Engineer: The target is a DUF3277 family protein: MSLSNFSNDLTVVTINGRQIQDWGETATPYTDAPIDPQSQLRRGQGGNACRMDRQNPGREVNIYLNPGSSDSAYVQGLFNSKANITLTFTQIGTLETALGSEGIIANDGQRGRAGSTITDDQFTMHFNIWEATRG

The starting design is a 66-residue minibinder: SERARELRFYIRNARRAIGKVQRMLARAEAPAPTSGSMREAARMFKVEIRELREMLQQLQEELAQQ

The predicted pose of the binder on its target:
Amino acid sequence: MSLSNFSNDLTVVTINGRQIQDWGETATPYTDAPIDPQSQLRRGQGGNACRMDRQNPGREVNIYLNPGSSDSAYVQGLFNSKANITLTFTQIGTLETALGSEGIIANDGQRGRAGSTITDDQFTMHFNIWEATRG
Amino acid sequence: SERARELRFYIRNARRAIGKVQRMLARAEAPAPTSGSMREAARMFKVEIRELREMLQQLQEELAQQ
């Protein structure tokens, strides 16, 4: 592995025990964001409020893989079999780690074939449980 | 050199990341109640640690070539 790859790919992602390495050409081939807000305020007109907390806000993860790659085929197989998934994420450059569990692949995304370009294979995953640290 | 400093930074962070995942693994394996998903998480953390150790070794080998 070249050192420029280390600088650009200082990220380790596993899905059900398989490391994902065939990242696509999309600028940010991995993203995660909460599905629901963790906390909300319920506000009355008189200025009183209460805090409402959600036990499991969940996480949505999107990945973009090289089309035709073995990792893309692996993840497609998990989608086709309706497998439950567990995901781990670590980024060394920012010292971030995360675990997603009780997960599913929600859709196998948009595919661009035929024409002058081929787009990355996109997968959207949802996790009920997400545990993360930063810094 | 600038490259050697960069490699030392990544090596340090790889070690710290391994430590973080080890602490998450320890919580998942604690004798307190565990669920099936926590046992699966523990398995996945072990895989993550192995991958991080391989990356750490590659970084260390490259530093030795500087």

How does it sit on the target?

Analyst: All structures and binding outcomes here come from computation, not measurement. The binder lays two helices across the target's strands and adjoining loops. On helix 1, N13 and A14 meet target I92, R16 and K20 meet target L95, and V21 and M24 rest on target T97. On helix 2, M44 lies against target N16, G17 and T86, F45 covers target L99, E48 hydrogen-bonds to target T88 and T90, and L52 and M55 reach target I92.

Engineer: Say we put M55L and E62I into the binder. Gain, loss, or no real change?

Analyst: No real change is predicted. On helix 2, leucine only grazes target V12 and I92, where methionine packs against L10 and I92. Isoleucine firms up a faint contact with target F6, so the effects may cancel.

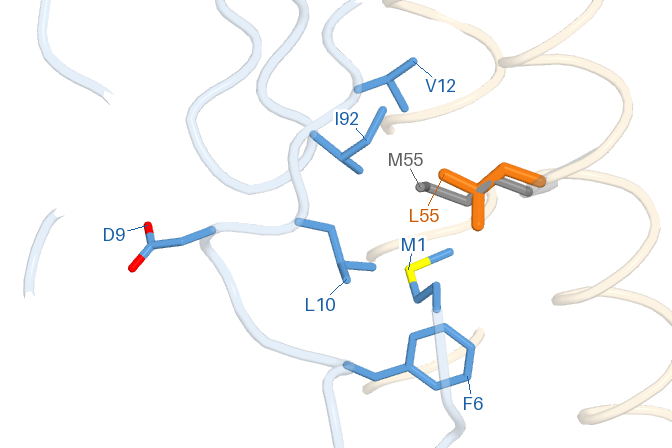
Binder M55L near target L10, V12 and I92, with the old side chain gray, the new one orange and target residues blue. Dashes in these pictures mark polar contacts in a single prediction; the text counts only contacts that most of the models share.

Engineer: Should the R3Y, V21Q variant bind worse than the parent sequence, our best so far?

Analyst: No, it should bind about the same. On helix 1, tyrosine loses only arginine's light touch on target L3. Glutamine rests on target T97 as valine does, and binder M44 picks up contacts without evident benefit.

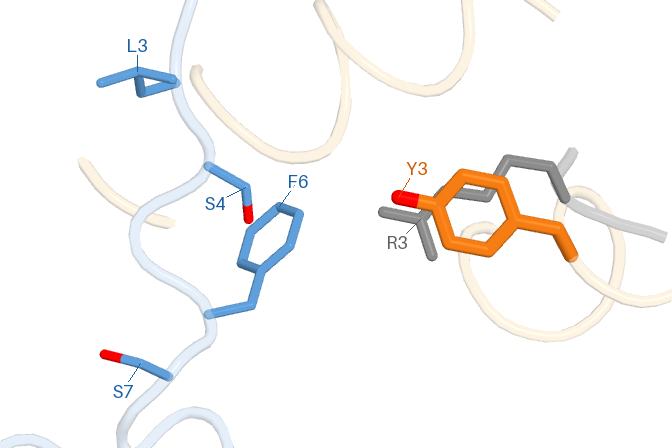
Binder R3Y with target L3, S4, F6 and S7.

Engineer: Would the A14V, E48R variant outcompete the parent sequence?

Analyst: No, it is predicted to lose. It has no reliable placement, so its contacts are unknown. Arginine may break binder E48's hydrogen bonds to target T88 and T90, or valine may crowd target I92.

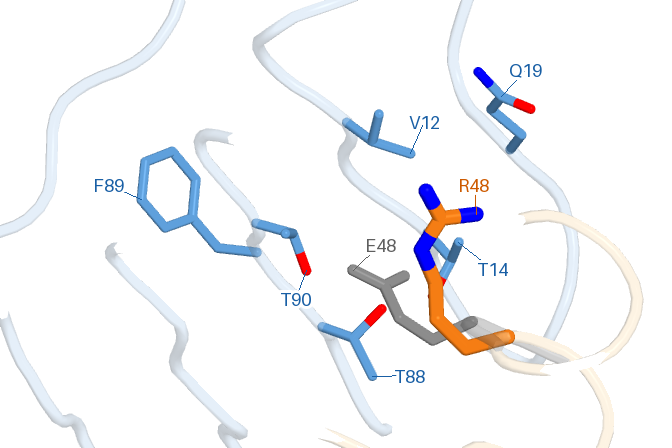
Binder E48R with target V12, T88 and T90.

Engineer: Would you keep the A41L variant or drop it?

Analyst: Either way; predicted binding doesn't shift. Leucine on helix 2 packs against target L99, which alanine hardly reaches, but the added contact brings no clear advantage. Alanine stays.

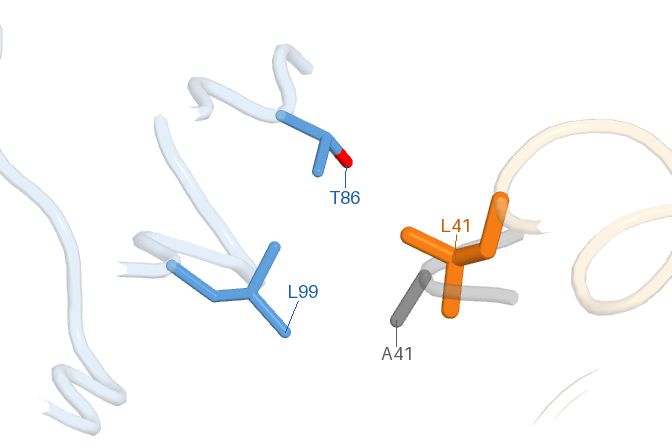
Binder A41L with target T86 and L99.

Engineer: Does S37Q give better affinity than the parent sequence has?

Analyst: No, predicted affinity is about equal. Serine on helix 2 has no stable partner, and the longer glutamine only brushes target S101 and E102, perhaps too lightly to matter.

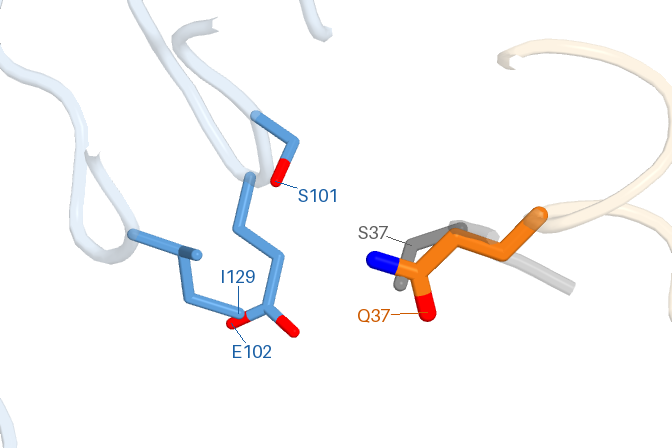
Binder S37Q with target S101, E102 and I129.

Engineer: Say we introduce F9L and E40N. Gain, loss, or no real change?

Analyst: A predicted loss. In the parent sequence, F9 on helix 1 skims target G93, and E40 on helix 2 skims target T86. Those faint contacts don't explain it, and the variant cannot be placed with confidence.

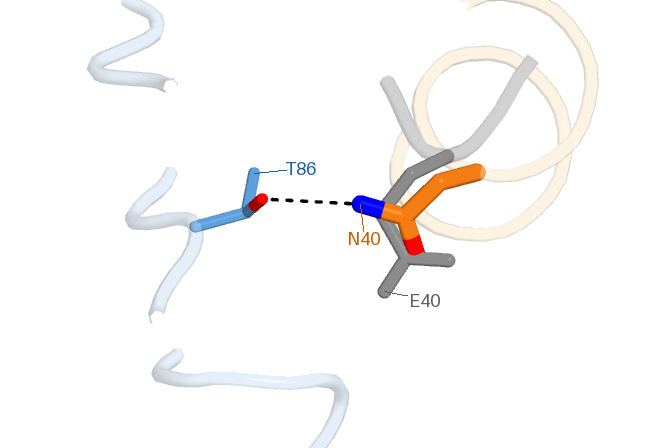
Binder E40N with target T86.

Engineer: Should the E40D variant bind worse than the parent sequence?

Analyst: No, it should be about level. The shorter aspartate keeps the negative charge and gives up the marginal contact with target T86, which seems dispensable in this sequence.

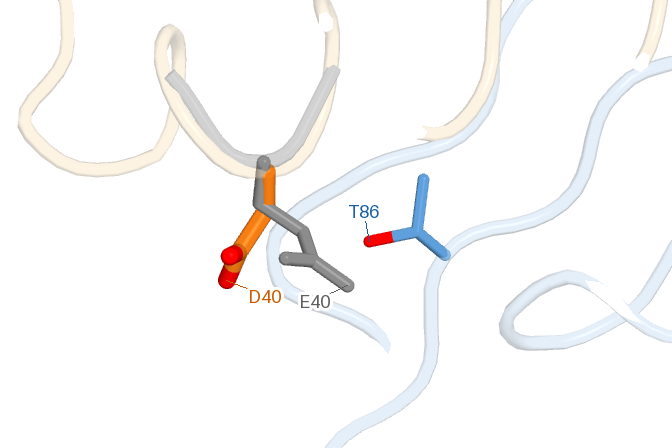
Binder E40D with target T86.

Engineer: Would the K20Q, E51T variant outcompete the parent sequence?

Analyst: Plausibly not; the predictions look evenly matched. Glutamine keeps lysine's hydrogen bonds to the backbone of target L95 and G135, and bonds to T97 in place of T133. Threonine on helix 2 preserves glutamate's packing against target V12 and Q19.

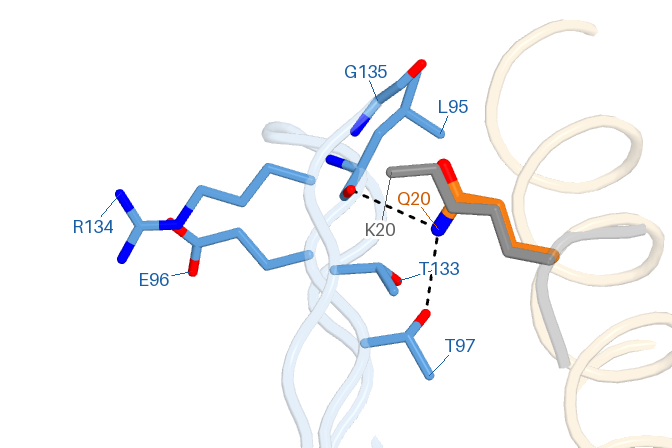
Binder K20Q with target L95, T97, T133 and G135.

Engineer: Would you keep or drop the R16Y, M44L variant?

Analyst: Drop it; predicted binding suffers. No dependable pose emerges. Branched leucine may fit target N16, G17 and T86 less well than flexible methionine, or tyrosine may sit poorly where arginine meets target L95.

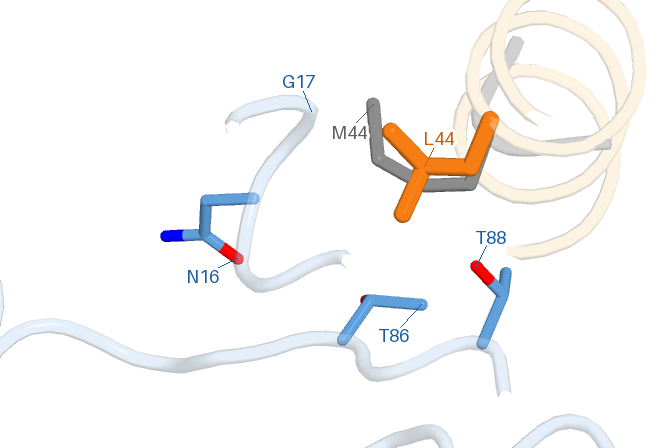
Binder M44L with target N16, G17, T86 and T88.

Engineer: Do K20M and Q58R together give better affinity?

Analyst: Yes, better predicted affinity, and both enter the parent sequence. Methionine trades lysine's hydrogen bonds for packing across target L95, T97, T133, R134 and G135. A long, uncharged chain may cover this patch without the cost of stripping water from a charge. Binder position 58 has no lasting contact before or after, though the pairing leaves the credit unsettled.

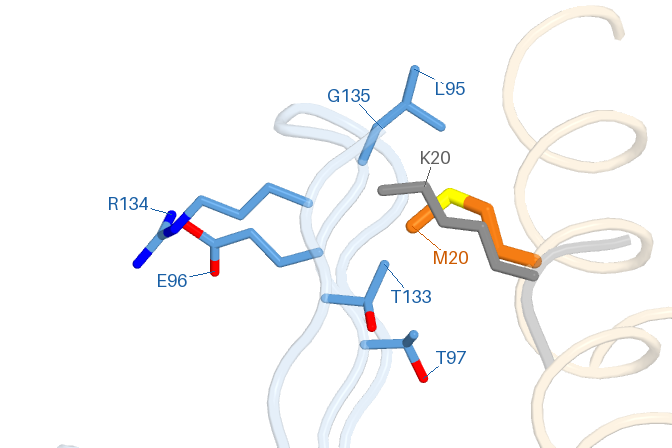
Binder K20M with target L95, T97, T133, R134 and G135.

Engineer: Say we add E40N and M44Q. Gain, loss, or no real change?

Analyst: A loss, by prediction. Binder E40 now packs against target T86, and asparagine loses that contact. Glutamine hydrogen-bonds to target T14 and packs nearby, but both it and binder V47 come off target G17. The polar bond may not repay the lost packing.

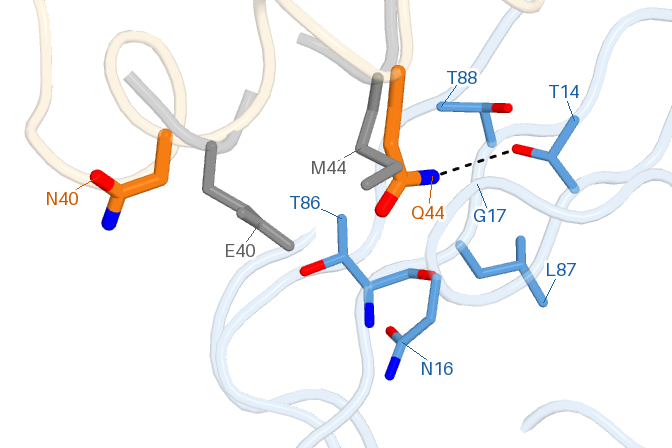
Binder M44Q and E40N with target T14, N16, G17, T86 and T88.

Engineer: Should the E40S variant bind worse than the parent sequence?

Analyst: Yes, it is expected to bind worse. Serine loses glutamate's contact with target T86. Since aspartate also lacks that contact and is tolerated in the starting design, the missing charge may matter more than the reach.

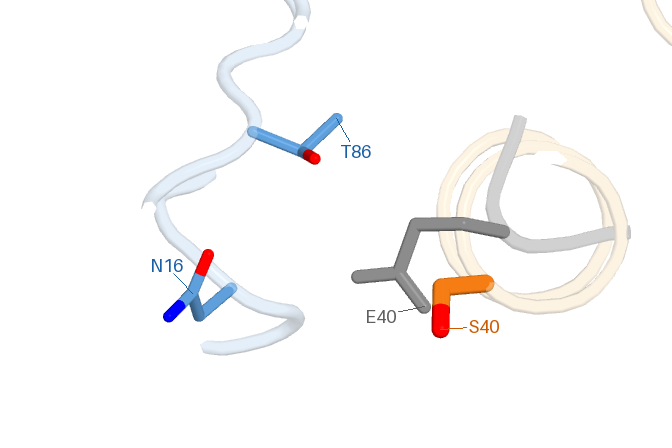
Binder E40S with target N16 and T86.

Engineer: Would the F9A, L52F variant outcompete the parent sequence?

Analyst: No, it is predicted to lose by a wide margin, and its pose is uncertain. Binder L52 fits against target V12 and T90, where an aromatic ring may be too bulky. Removing binder F9's ring near target G93 could also contribute.

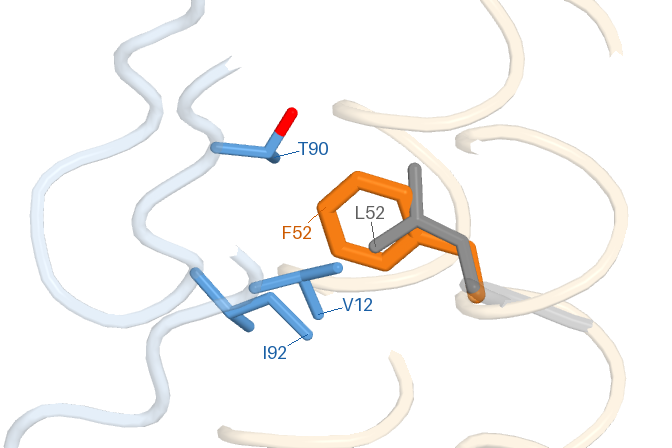
Binder L52F, with the variant laid onto the earlier design's pose, beside target V12, T90 and I92.

Engineer: Would you keep or drop the R3L, E48L variant?

Analyst: Either way; modelled binding holds level, so the parent sequence stays. Binder L48 retains packing on target V12 but loses the hydrogen bonds to T88 and T90. Binder position 3, previously free, now lies against target M1, S2 and L3, and binder R58 forms a salt bridge with target D9. These gains may offset the loss.

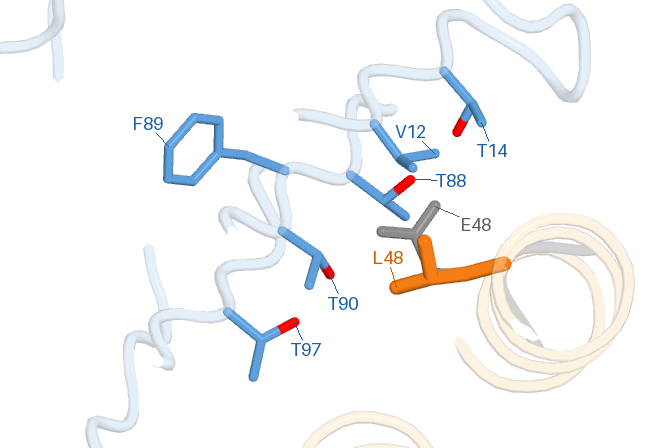
Binder E48L with target V12, T88 and T90.

Engineer: Does E6A give better affinity than the parent sequence has?

Analyst: No, poorer predicted affinity. Neither side chain at this helix 1 position stays in touch with the target, so the contacts offer no explanation.

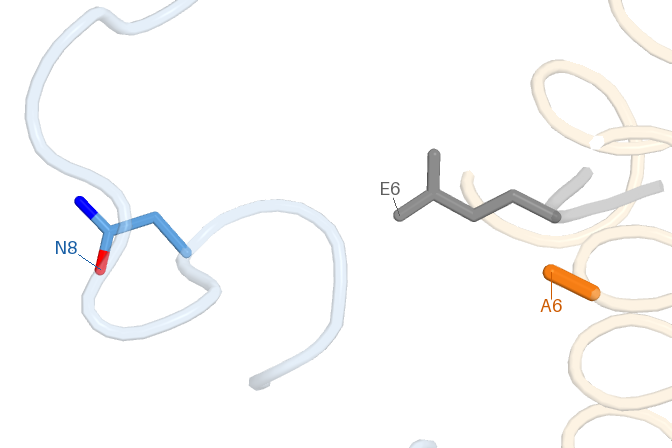
Binder E6A with target N8.

Engineer: Say we make M55L alone. Gain, loss, or no real change?

Analyst: A predicted gain, and it joins the parent sequence. Leucine keeps methionine's contact with target I92 and exchanges L10 for D9. Being less flexible, it may cost less to hold in place. Its earlier neutral result comes with E62I and a different parent sequence, either of which could mask a benefit.

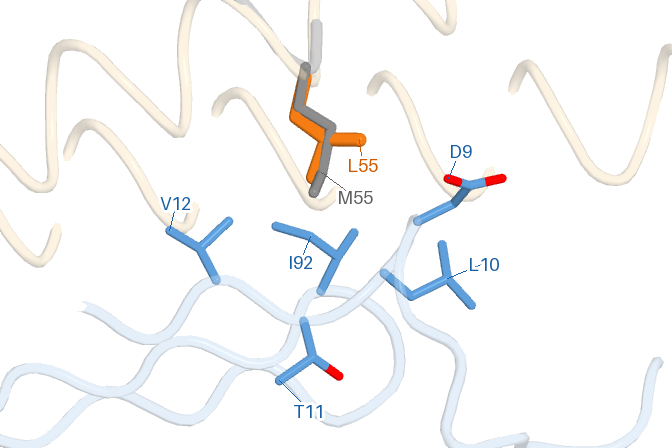
Binder M55L with target D9, L10 and I92.

Engineer: Should the N13V, A14W variant bind worse than the parent sequence?

Analyst: Yes, far worse in the prediction, with no trustworthy placement. Valine's side chain cannot make asparagine's hydrogen bond to the backbone of target I92, and tryptophan may not fit where alanine nestles against that residue. Either substitution could be responsible.

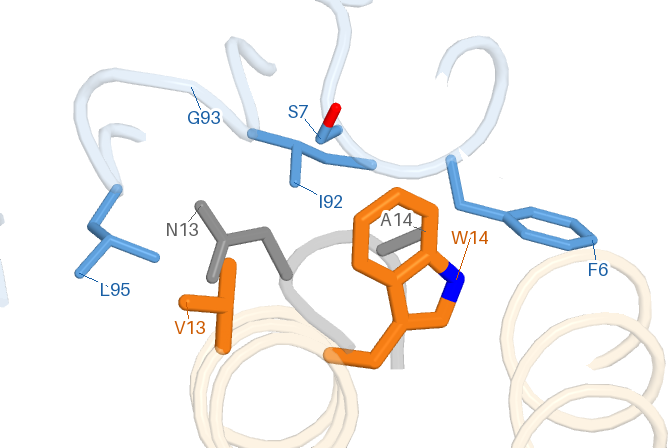
Binder N13V and A14W with target I92, G93 and L95.

Engineer: Would the M20T, E48L variant outcompete the parent sequence?

Analyst: No, it is expected to lose. Short threonine only grazes target T97 and T133, giving up methionine's broad coverage. Leucine packs against target V12 and T88 but lacks glutamate's hydrogen bonds, so both helices lose interactions.

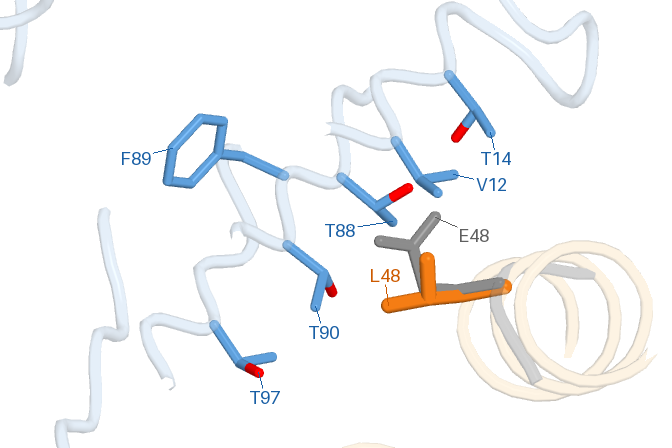
Binder E48L with target V12, T88 and T90.

Engineer: Would you keep or drop the P31R, F45L variant?

Analyst: Keep it; predicted binding improves greatly. Leucine holds phenylalanine's contact with target L99, while binder M24 gains packing on target T97, A98 and L99. Arginine on helix 1 lightly touches target E131, where proline has no stable contact. The smaller leucine may let the helices settle, and replacing proline may ease the backbone, but their effects cannot be separated.

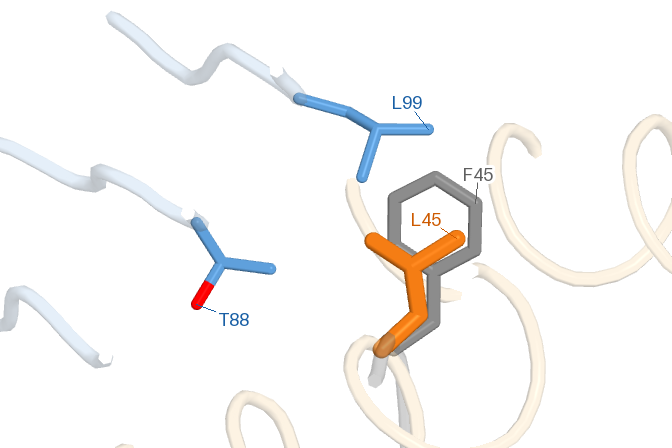
Binder F45L with target T88 and L99.

Engineer: Which design comes out best overall?

Analyst: The one carrying K20M, P31R, F45L, M55L and Q58R. It is predicted to bind far better than the start, with a confidently modelled interface: SERARELRFYIRNARRAIGMVQRMLARAEARAPTSGSMREAARMLKVEIRELRELLQRLQEELAQQ

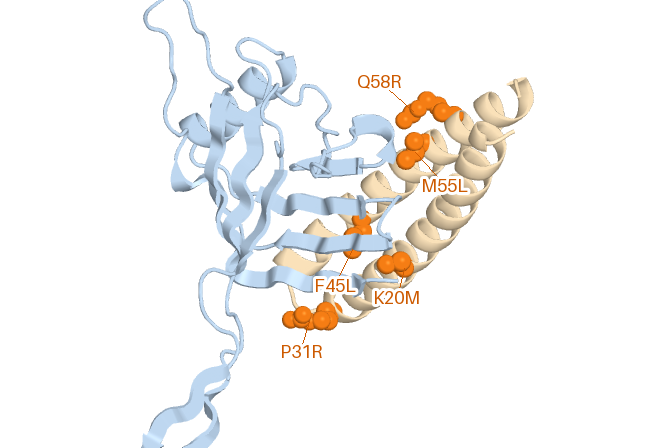
The final complex, with the target pale blue, the binder pale orange and side chains that differ from the start as orange spheres.

Engineer: What does this target want from a binder?

Analyst: The predictions favor nonaromatic hydrophobic packing around a few polar anchors. That means binder M20 spanning target L95, T97 and T133 through G135, binder M24 and L45 on target L99, binder M44 by target N16 and G17, binder L52 on target V12 and T90, and binder L55 on target I92. Among the retained substitutions, only M55L shows its benefit alone.

The apparent anchors are binder N13, bonding to the backbone of target I92, and binder E48, bonding to target T88 and T90, although E48L is tolerated alongside R3L. The predictions also favor an acidic residue at binder position 40 and glutamate over alanine at 6.

They disfavor variants with added bulk at binder positions 14 or 52, valine at 13, threonine at 20, arginine at 48, or replacements for F9 or M44. Each of those warnings rests on paired substitutions, so blame for any one position remains an inference.